Biochemist: The target is a bacterial DUF615 domain-containing protein, with this sequence: MTEKISRSALKRRFKDEESAAQELSLLTDKDLKRLPAGQAVKEEILRCRNMKGGARNRQVKHLAKIMREEDSVETILDFLTERKGSHLKANTLHREAERLRDVLINEAIEQQQYSLQAGVVWEPDWRGKDLDAIVRQYPIDEGDLRKTVFQYVKTRFHNHHREIFRIIKAAVEKNEMLKRLV

The starting design is a 70-residue minibinder: MEAIAREIIEAARRGDDRALSRLADELRERVDETDDSDLEHALFELISKIEYGPGDPDEIEAAVRRVLAQ

Backbone model:
Amino acid sequence: MTEKISRSALKRRFKDEESAAQELSLLTDKDLKRLPAGQAVKEEILRCRNMKGGARNRQVKHLAKIMREEDSVETILDFLTERKGSHLKANTLHREAERLRDVLINEAIEQQQYSLQAGVVWEPDWRGKDLDAIVRQYPIDEGDLRKTVFQYVKTRFHNHHREIFRIIKAAVEKNEMLKRLV
Amino acid sequence: MEAIAREIIEAARRGDDRALSRLADELRERVDETDDSDLEHALFELISKIEYGPGDPDEIEAAVRRVLAQ
């Protein structure tokens, strides 16, 4: 018994396949290695990478055709769906790193203001409950974090702001990796 | 997005850290405006190359191209 596919469903299918082919043309080498597709598909992805403009668009449509001929479309769509879930997780970790950075900076600014009001030289030894909580939860060197936050609040130079984020982002990612090993 | 993308590539090639920092802040505004998780991921990857990496113009340009393709 043959199931009918409507003209509208067929059009949506082809657009999904072309969108998938476009996304495949932008895979990193790491993701390309992981892609569960035949060599013909992978070689065509590499050809699409080297093209621009209208030539690339035509080659992407040809990639979609090869995916259909190989009967790998559903497997490729599943891979891209899983990768999208991976992107959502990465987005969450990035937002958390930015939030933690801002929380630390705000705490340090408050502590600097208290020291200035008290006539005390502000040092990177302030008592900070937010800093303590972060160092307890994430694999971060407390001294390095204190020094970097101190330098940013003291100077407002953007290179220190970037360094705070780099420290926290790396720690958030490392913590997530450690959870998976347990 | 195309105008911001060109500015990012130019700033990266001349090593202008101050411009890159400002442009990263503009990218964060774009993150707040989008519902598209693939665009959001591409934007965060670009922001990370600017903020985290050594400022390699080729790596930044590749990340910019991924954003534009979304």
């Amino acid at each position: 018994m043959t199931e009918k596919i409507s003209r509208s469903a067929l059009k949506r299918r082809f657009k999904d396949e072309e969108s998938a082919a476009q996304e495949l043309s932008l895979l990193t080498d790491k993701d390309l290695k992981r892609l569960p597709a035949g060599q013909a598909v992978k070689e065509e992805i590499l050809r699409c990478r080297n093209m621009k403009g209208g030539a690339r668009n035509r080659q992407v449509k040809h990639l979609a055709k090869i995916m259909r001929e190989e009967d790998s479309v559903e497997t490729i769509l599943d891979f891209l769906t899983e990768r999208k879930g991976s992107h959502l997780k990465a987005n969450t970790l990035h937002r958390e790193a930015e939030r933690l950075r801002d929380v630390l900076i705000n705490e340090a600014i408050e502590q600097q203001q208290y020291s200035l009001q008290a006539g005390v030289v502000w040092e990177p030894d302030w008592r900070g409950k937010d800093l303590d909580a972060i160092v307890r939860q994430y694999p971060i060197d407390e001294g390095d974090l204190r020094k970097t936050v101190f330098q940013y609040v003291k100077t407002r130079f953007h290179n220190h702001h970037r360094e705070i984020f780099r420290i926290i982002k790396a720690a958030v990612e490392k913590n997530e990796m450690l959870k998976r090993l347990v | 997005m195309e105008a911001i993308a060109r500015e990012i590539i130019e700033a990266a090639r001349r090593g202008d850290d101050r411009a890159l920092s400002r442009l990263a802040d503009e990218l964060r505004e774009r993150v707040d405006e989008t519902d598209d998780s693939d665009l959001e991921h591409a934007l965060f990857e670009l922001i990370s190359k600017i903020e985290y990496g050594p400022g390699d113009p080729d790596e930044i340009e590749a990340a910019v191209r991924r954003v534009l393709a979304q």

Where does it sit on the target?

Structural biologist: On a mostly helical surface rich in basic residues. All structures and outcomes here are computed predictions, with no experimental measurement behind them.

The binder's third helix runs along the target from Lys84 to Arg95, presenting Ser37, Asp38, Glu40, His41 and Phe44. Farther along, its Glu51 and Tyr52 meet target Arg162 and Arg166. From the second helix, Ser21 reaches target His158 and Arg28 pairs with target Glu98. The fourth helix lies against target Leu26 and Thr28. Each mutant is built from and compared with the best design so far, the reference.

Biochemist: What does His41→Ala/Ser48→Glu do?

Structural biologist: It is expected to be a weaker binder, so the starting design stays. In the third helix, His41 rests against target His87 and has a backbone hydrogen bond with target Asn91, while Ser48 only grazes target His94 and Lys169. The mutant cannot be placed reliably, and this comparison cannot separate the two changes.

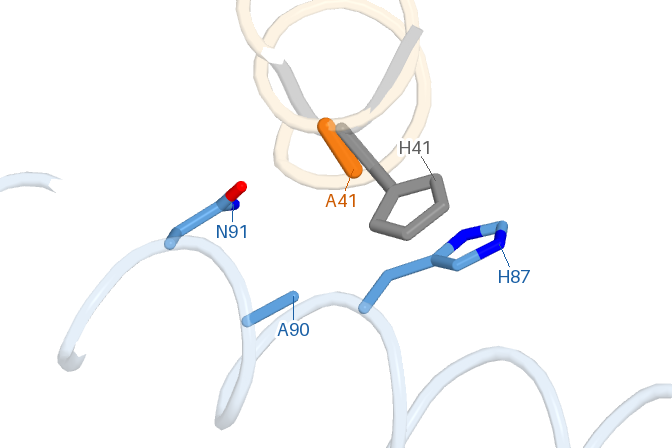
His41→Ala beside target His87, Ala90 and Asn91, with the old side chain gray, the new one orange and target residues blue. Dashes in these pictures mark polar contacts in a single prediction; the description keeps to bonds found in a majority of the models.

Biochemist: And Ser21→Phe, in the second helix?

Structural biologist: That is a predicted gain, and it becomes the reference. Serine hydrogen-bonds to target His158, whereas phenylalanine lies against both His158 and Arg162. The larger side chain plausibly helps by covering more of this patch. Binder Glu51 also trades its packing against target Arg162 for a backbone hydrogen bond, and comes near the like charge of target Glu98.

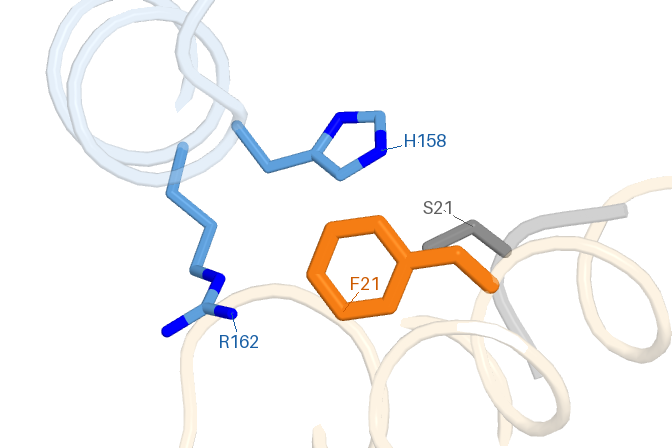
Ser21→Phe with target His158 and Arg162.

Biochemist: What about Phe21→Glu?

Structural biologist: The prediction is essentially unchanged, and Phe21 stays. Glutamate keeps the packing against target His158 and adds a hydrogen bond to it. The contact with target Arg162 goes, as does binder Asp17's salt bridge to that arginine. Apparently position 21 can manage without a ring.

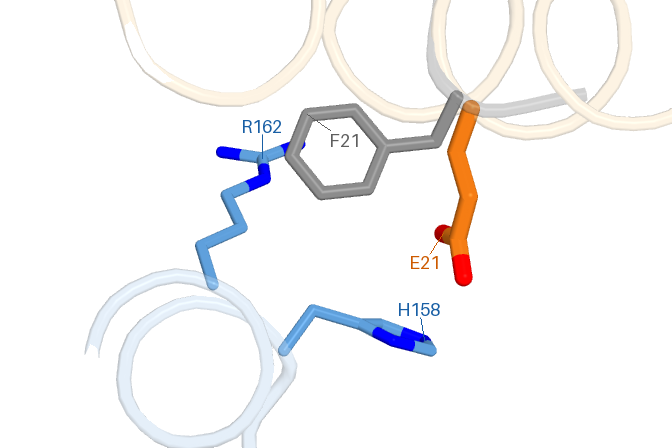
Phe21→Glu with target His158 and Arg162.

Biochemist: How does Phe44→Gly fare, in the third helix?

Structural biologist: The modelled interface deteriorates sharply, and the change is dropped. The phenyl ring lies across target Asn91, His94 and Arg95, and without it no dependable binding arrangement emerges. Glycine removes that packing surface and also tends to loosen helices, so either effect could contribute.

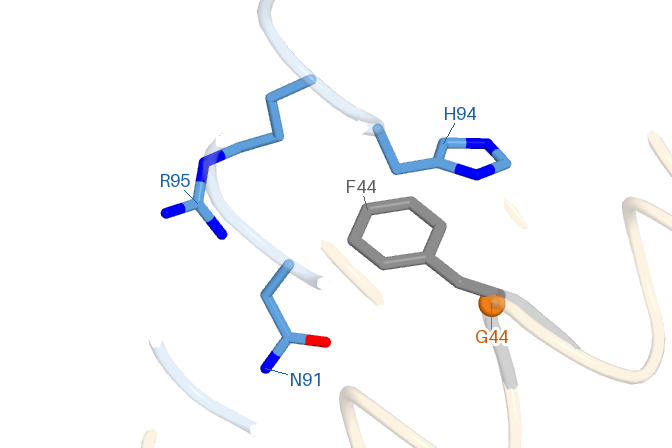
Phe44→Gly laid onto the reference pose, with target Asn91, His94 and Arg95.

Biochemist: And His41→Ala by itself?

Structural biologist: It is a large predicted loss, so His41 is kept. The mutant's position on the target is uncertain, but a methyl group is probably too small to replace the histidine ring against target His87. Here the loss can be assigned to position 41 alone.

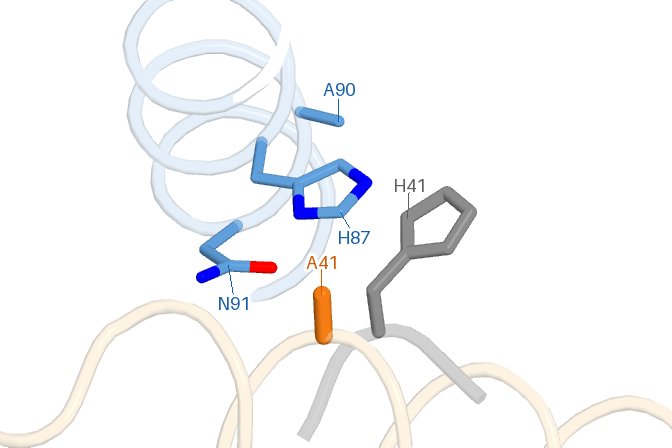
His41→Ala with target His87, Ala90 and Asn91.

Biochemist: What happens with Phe44→Thr/Glu51→Gln?

Structural biologist: The calculation strongly disfavors the pair, and neither is retained. Glutamine would remove Glu51's negative charge near target Glu98, while threonine would offer much less surface than phenylalanine to target Asn91, His94 and Arg95. The glycine result makes position 44 my suspect, but there is no trustworthy complex to inspect, and Gln51's own effect is unknown.

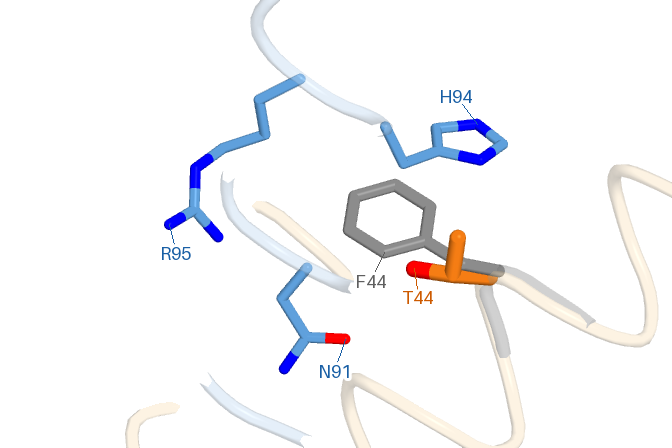
Phe44→Thr laid onto the reference pose, with target Asn91, His94 and Arg95.

Biochemist: And Phe44→Tyr?

Structural biologist: It comes out about level, so Phe44 remains. Tyrosine covers the same target residues, Asn91, His94 and Arg95. That suggests the shared aromatic ring does the work, with the hydroxyl tolerated but adding nothing evident.

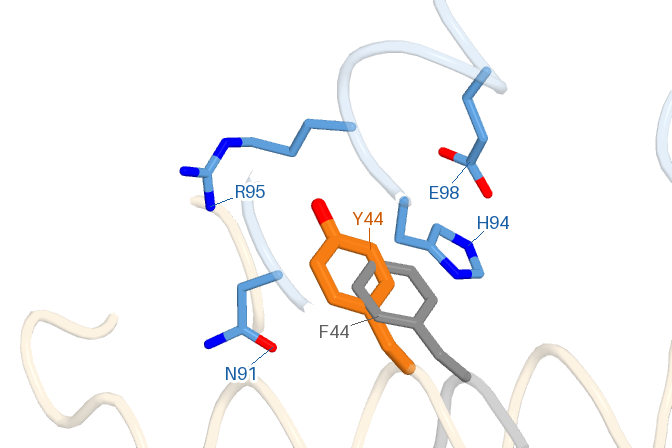
Phe44→Tyr with target Asn91, His94, Arg95 and Glu98.

Biochemist: What does Ala69→Glu do in the fourth helix?

Structural biologist: There is no clear predicted gain or loss, and alanine stays. Ala69 only brushes target Leu26, while the longer glutamate settles against it. Binder Tyr52 also picks up a hydrogen bond to target Glu98. The contacts don't explain why these additions bring no benefit.

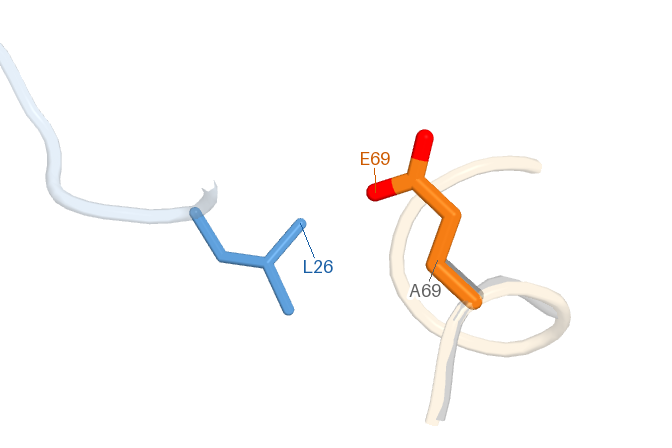
Ala69→Glu beside target Leu26, with the old binder laid onto the new pose.

Biochemist: How about His41→Ile?

Structural biologist: That mutant is expected to be a much weaker binder and is set aside. It has no well-defined placement, so its contacts cannot be read. Hydrophobic bulk seems insufficient beside target His87 and Asn91. Histidine's flat, polar ring may fit there in a way that branched isoleucine cannot.

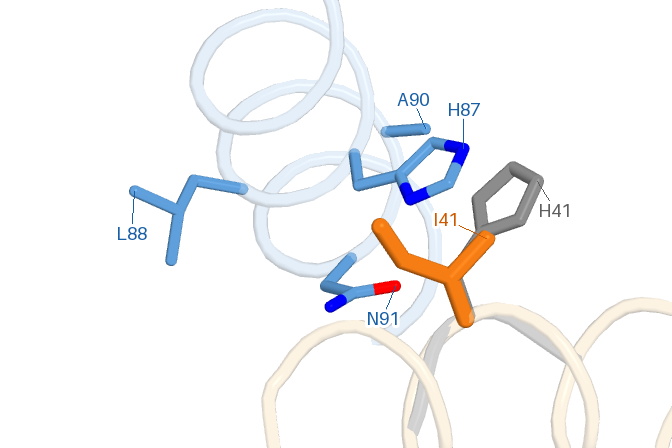
His41→Ile laid onto the reference pose, with target His87, Leu88, Ala90 and Asn91.

Biochemist: And Phe21→Tyr?

Structural biologist: The calculation has no real preference, so Phe21 is retained. Tyrosine still leans on target His158, and it hydrogen-bonds to target Arg162 in place of packing there. Elsewhere, binder Ala69 closes on target Leu26, binder Asp17 loses its bridge to Arg162, and binder Glu51 is no longer close to target Glu98. Phenylalanine, glutamate and tyrosine all pack against His158, which may be their shared advantage over serine.

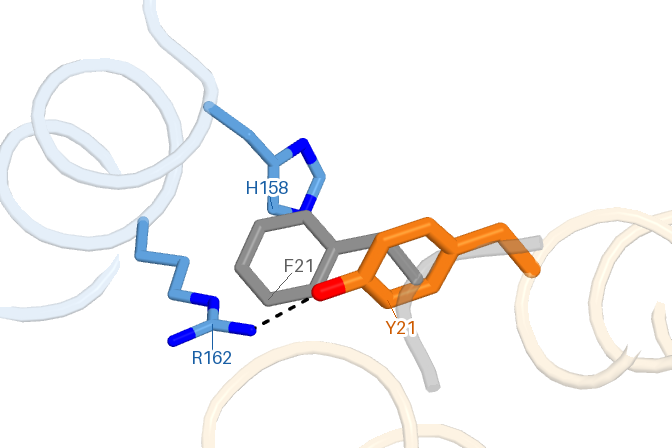
Phe21→Tyr with target His158 and Arg162.

Biochemist: What comes of His41→Ala/Ala69→Ser?

Structural biologist: A large predicted loss, which leaves the reference as it is. No credible complex is found. Ala69 has only a glancing contact with target Leu26, whereas His41 sits against target His87. Since His41→Ala alone is strongly disfavored on this same reference, it is probably enough to explain the result.

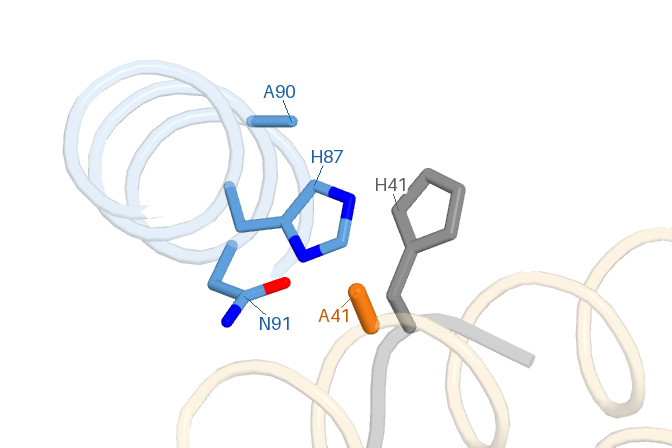
His41→Ala with target His87, Ala90 and Asn91.

Biochemist: What about Glu40→His, in the third helix?

Structural biologist: The modelled interface deteriorates greatly, and Glu40 stays. The glutamate lies against target Asn91 and forms a salt bridge with target Arg95. Histidine is mostly neutral and cannot supply that negative charge. This is a likely cause, though the mutant's placement is too uncertain to confirm it.

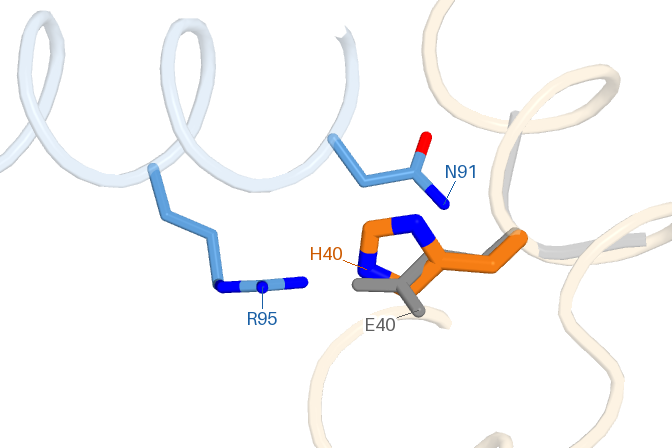
Glu40→His laid onto the reference pose, with target Asn91 and Arg95.

Biochemist: And Ser37→Val, a turn earlier in that helix?

Structural biologist: It is expected to be a stronger binder and becomes the reference, carrying Phe21 with it. Serine touches target Leu88 and has a backbone hydrogen bond with target Asn91. Valine keeps both and extends the packing to target Lys84 and His87. Its methyl groups probably suit the nonpolar surface offered by the leucine, the histidine ring and the lysine's carbon chain.

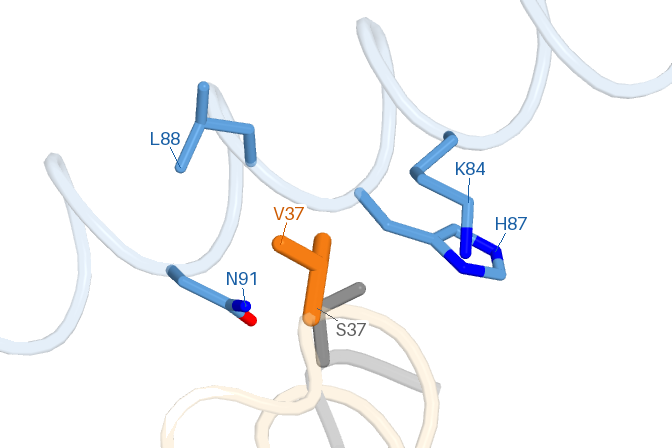
Ser37→Val with target Lys84, His87, Leu88 and Asn91.

Biochemist: How does Phe44→Leu compare?

Structural biologist: It is disfavored by the calculation and not kept. Leucine still meets target Asn91 and His94 but loses phenylalanine's contact with Arg95. Together with the glycine, threonine and tyrosine mutants, this suggests that an aliphatic side chain fills part of the site, while an aromatic ring spans it.

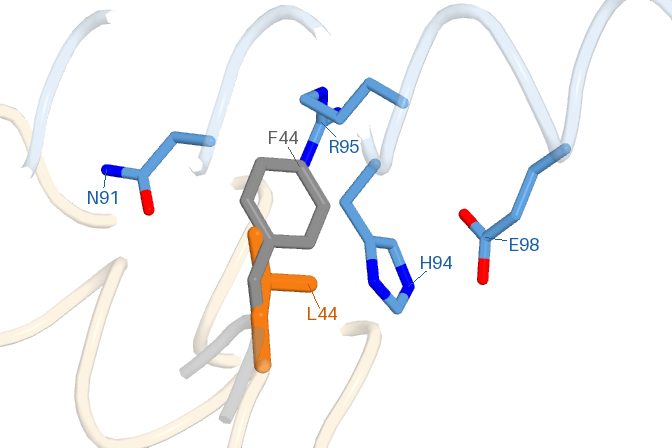
Phe44→Leu with target Asn91, His94, Arg95 and Glu98.

Biochemist: What does Gln70→Arg do, at the binder's C terminus?

Structural biologist: The modelled interface improves, and Arg70 joins the reference. Glutamine hardly reaches target Leu26. Arginine lies along that leucine and forms a salt bridge with target Glu23. A long carbon chain with a positive tip seems well matched to a hydrophobic residue beside an acidic one.

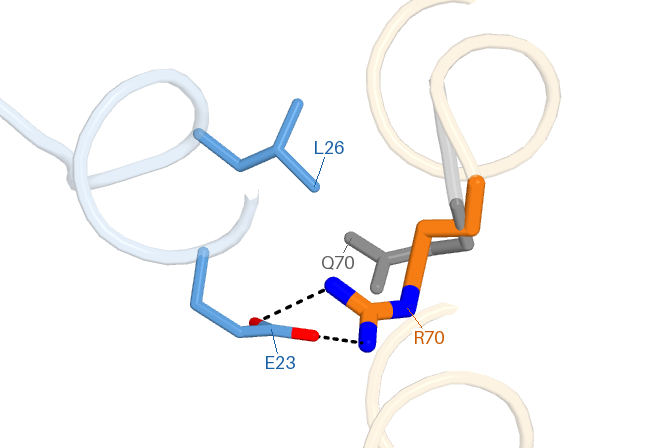
Gln70→Arg with target Glu23 and Leu26.

Biochemist: And Tyr52→Ala/Gly55→Ile?

Structural biologist: The pair is favored by the calculation, and both are carried forward. In the reference, Tyr52 of the third helix rests on target Phe165. Alanine keeps that contact and adds a backbone hydrogen bond with target Arg166. In the following loop, Gly55 has no lasting contact, while isoleucine lies against target Arg162. Binder Ser48 gains a hydrogen bond to target Lys169, and binder Glu51 loses its backbone bond with Arg162. A smaller residue 52 may let the helix settle while Ile55 adds packing, but neither change can be credited alone.

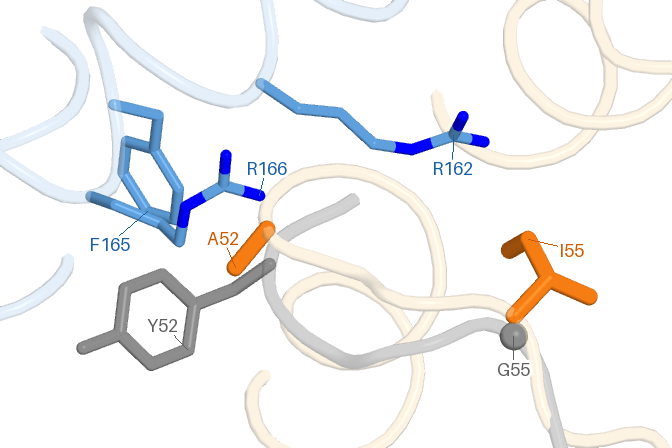
Tyr52→Ala/Gly55→Ile with target Arg162, Phe165 and Arg166.

Biochemist: What about Ile55→Arg?

Structural biologist: That is a large predicted loss, so Ile55 stays. The change puts a positive charge where isoleucine meets target Arg162, in an already basic region. Repulsion is a reasonable inference, although the mutant yields no reliable structure in which to check it.

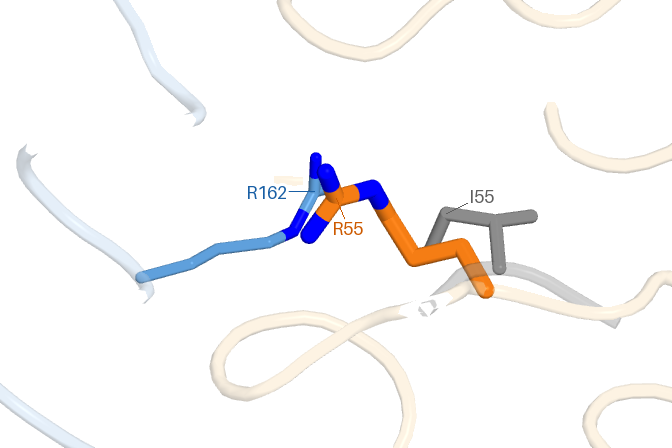
Ile55→Arg laid onto the reference pose, with target Arg162.

Biochemist: Which design comes out best overall?

Structural biologist: The one carrying Ser21→Phe/Ser37→Val/Tyr52→Ala/Gly55→Ile/Gln70→Arg. It is expected to be a much stronger binder than the starting design, and its interface is predicted with confidence. Its sequence is: MEAIAREIIEAARRGDDRALFRLADELRERVDETDDVDLEHALFELISKIEAGPIDPDEIEAAVRRVLAR

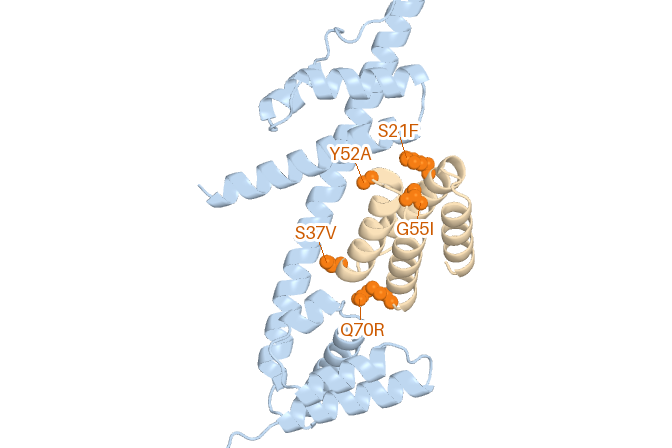
The whole final complex, with the target pale blue, the binder pale orange and the side chains that differ from the start as orange spheres.

Biochemist: So what does this target want from a binder?

Structural biologist: The predictions favor an interface built on the binder's third helix. That means an acidic residue at 40 for target Arg95, histidine at 41 against target His87, and phenylalanine or tyrosine at 44 across target Asn91, His94 and Arg95.

Around that core, they favor valine at binder position 37, a side chain at 21 large enough to lie against target His158, and arginine at 70 for target Glu23 and Leu26. Alanine at 52 and isoleucine at 55 are favored as a pair. Binder Asp17, Arg28, Asp38 and Glu51 form salt bridges with target Arg162, Glu98, Lys84 and Arg101 respectively, though no mutant isolates their worth.

The predictions argue against swapping binder Glu40 for histidine, replacing His41 with alanine or isoleucine, giving up the ring at 44, or putting arginine at 55. They suggest matching charge locally: arginine is favored beside target Glu23 and strongly disfavored beside target Arg162.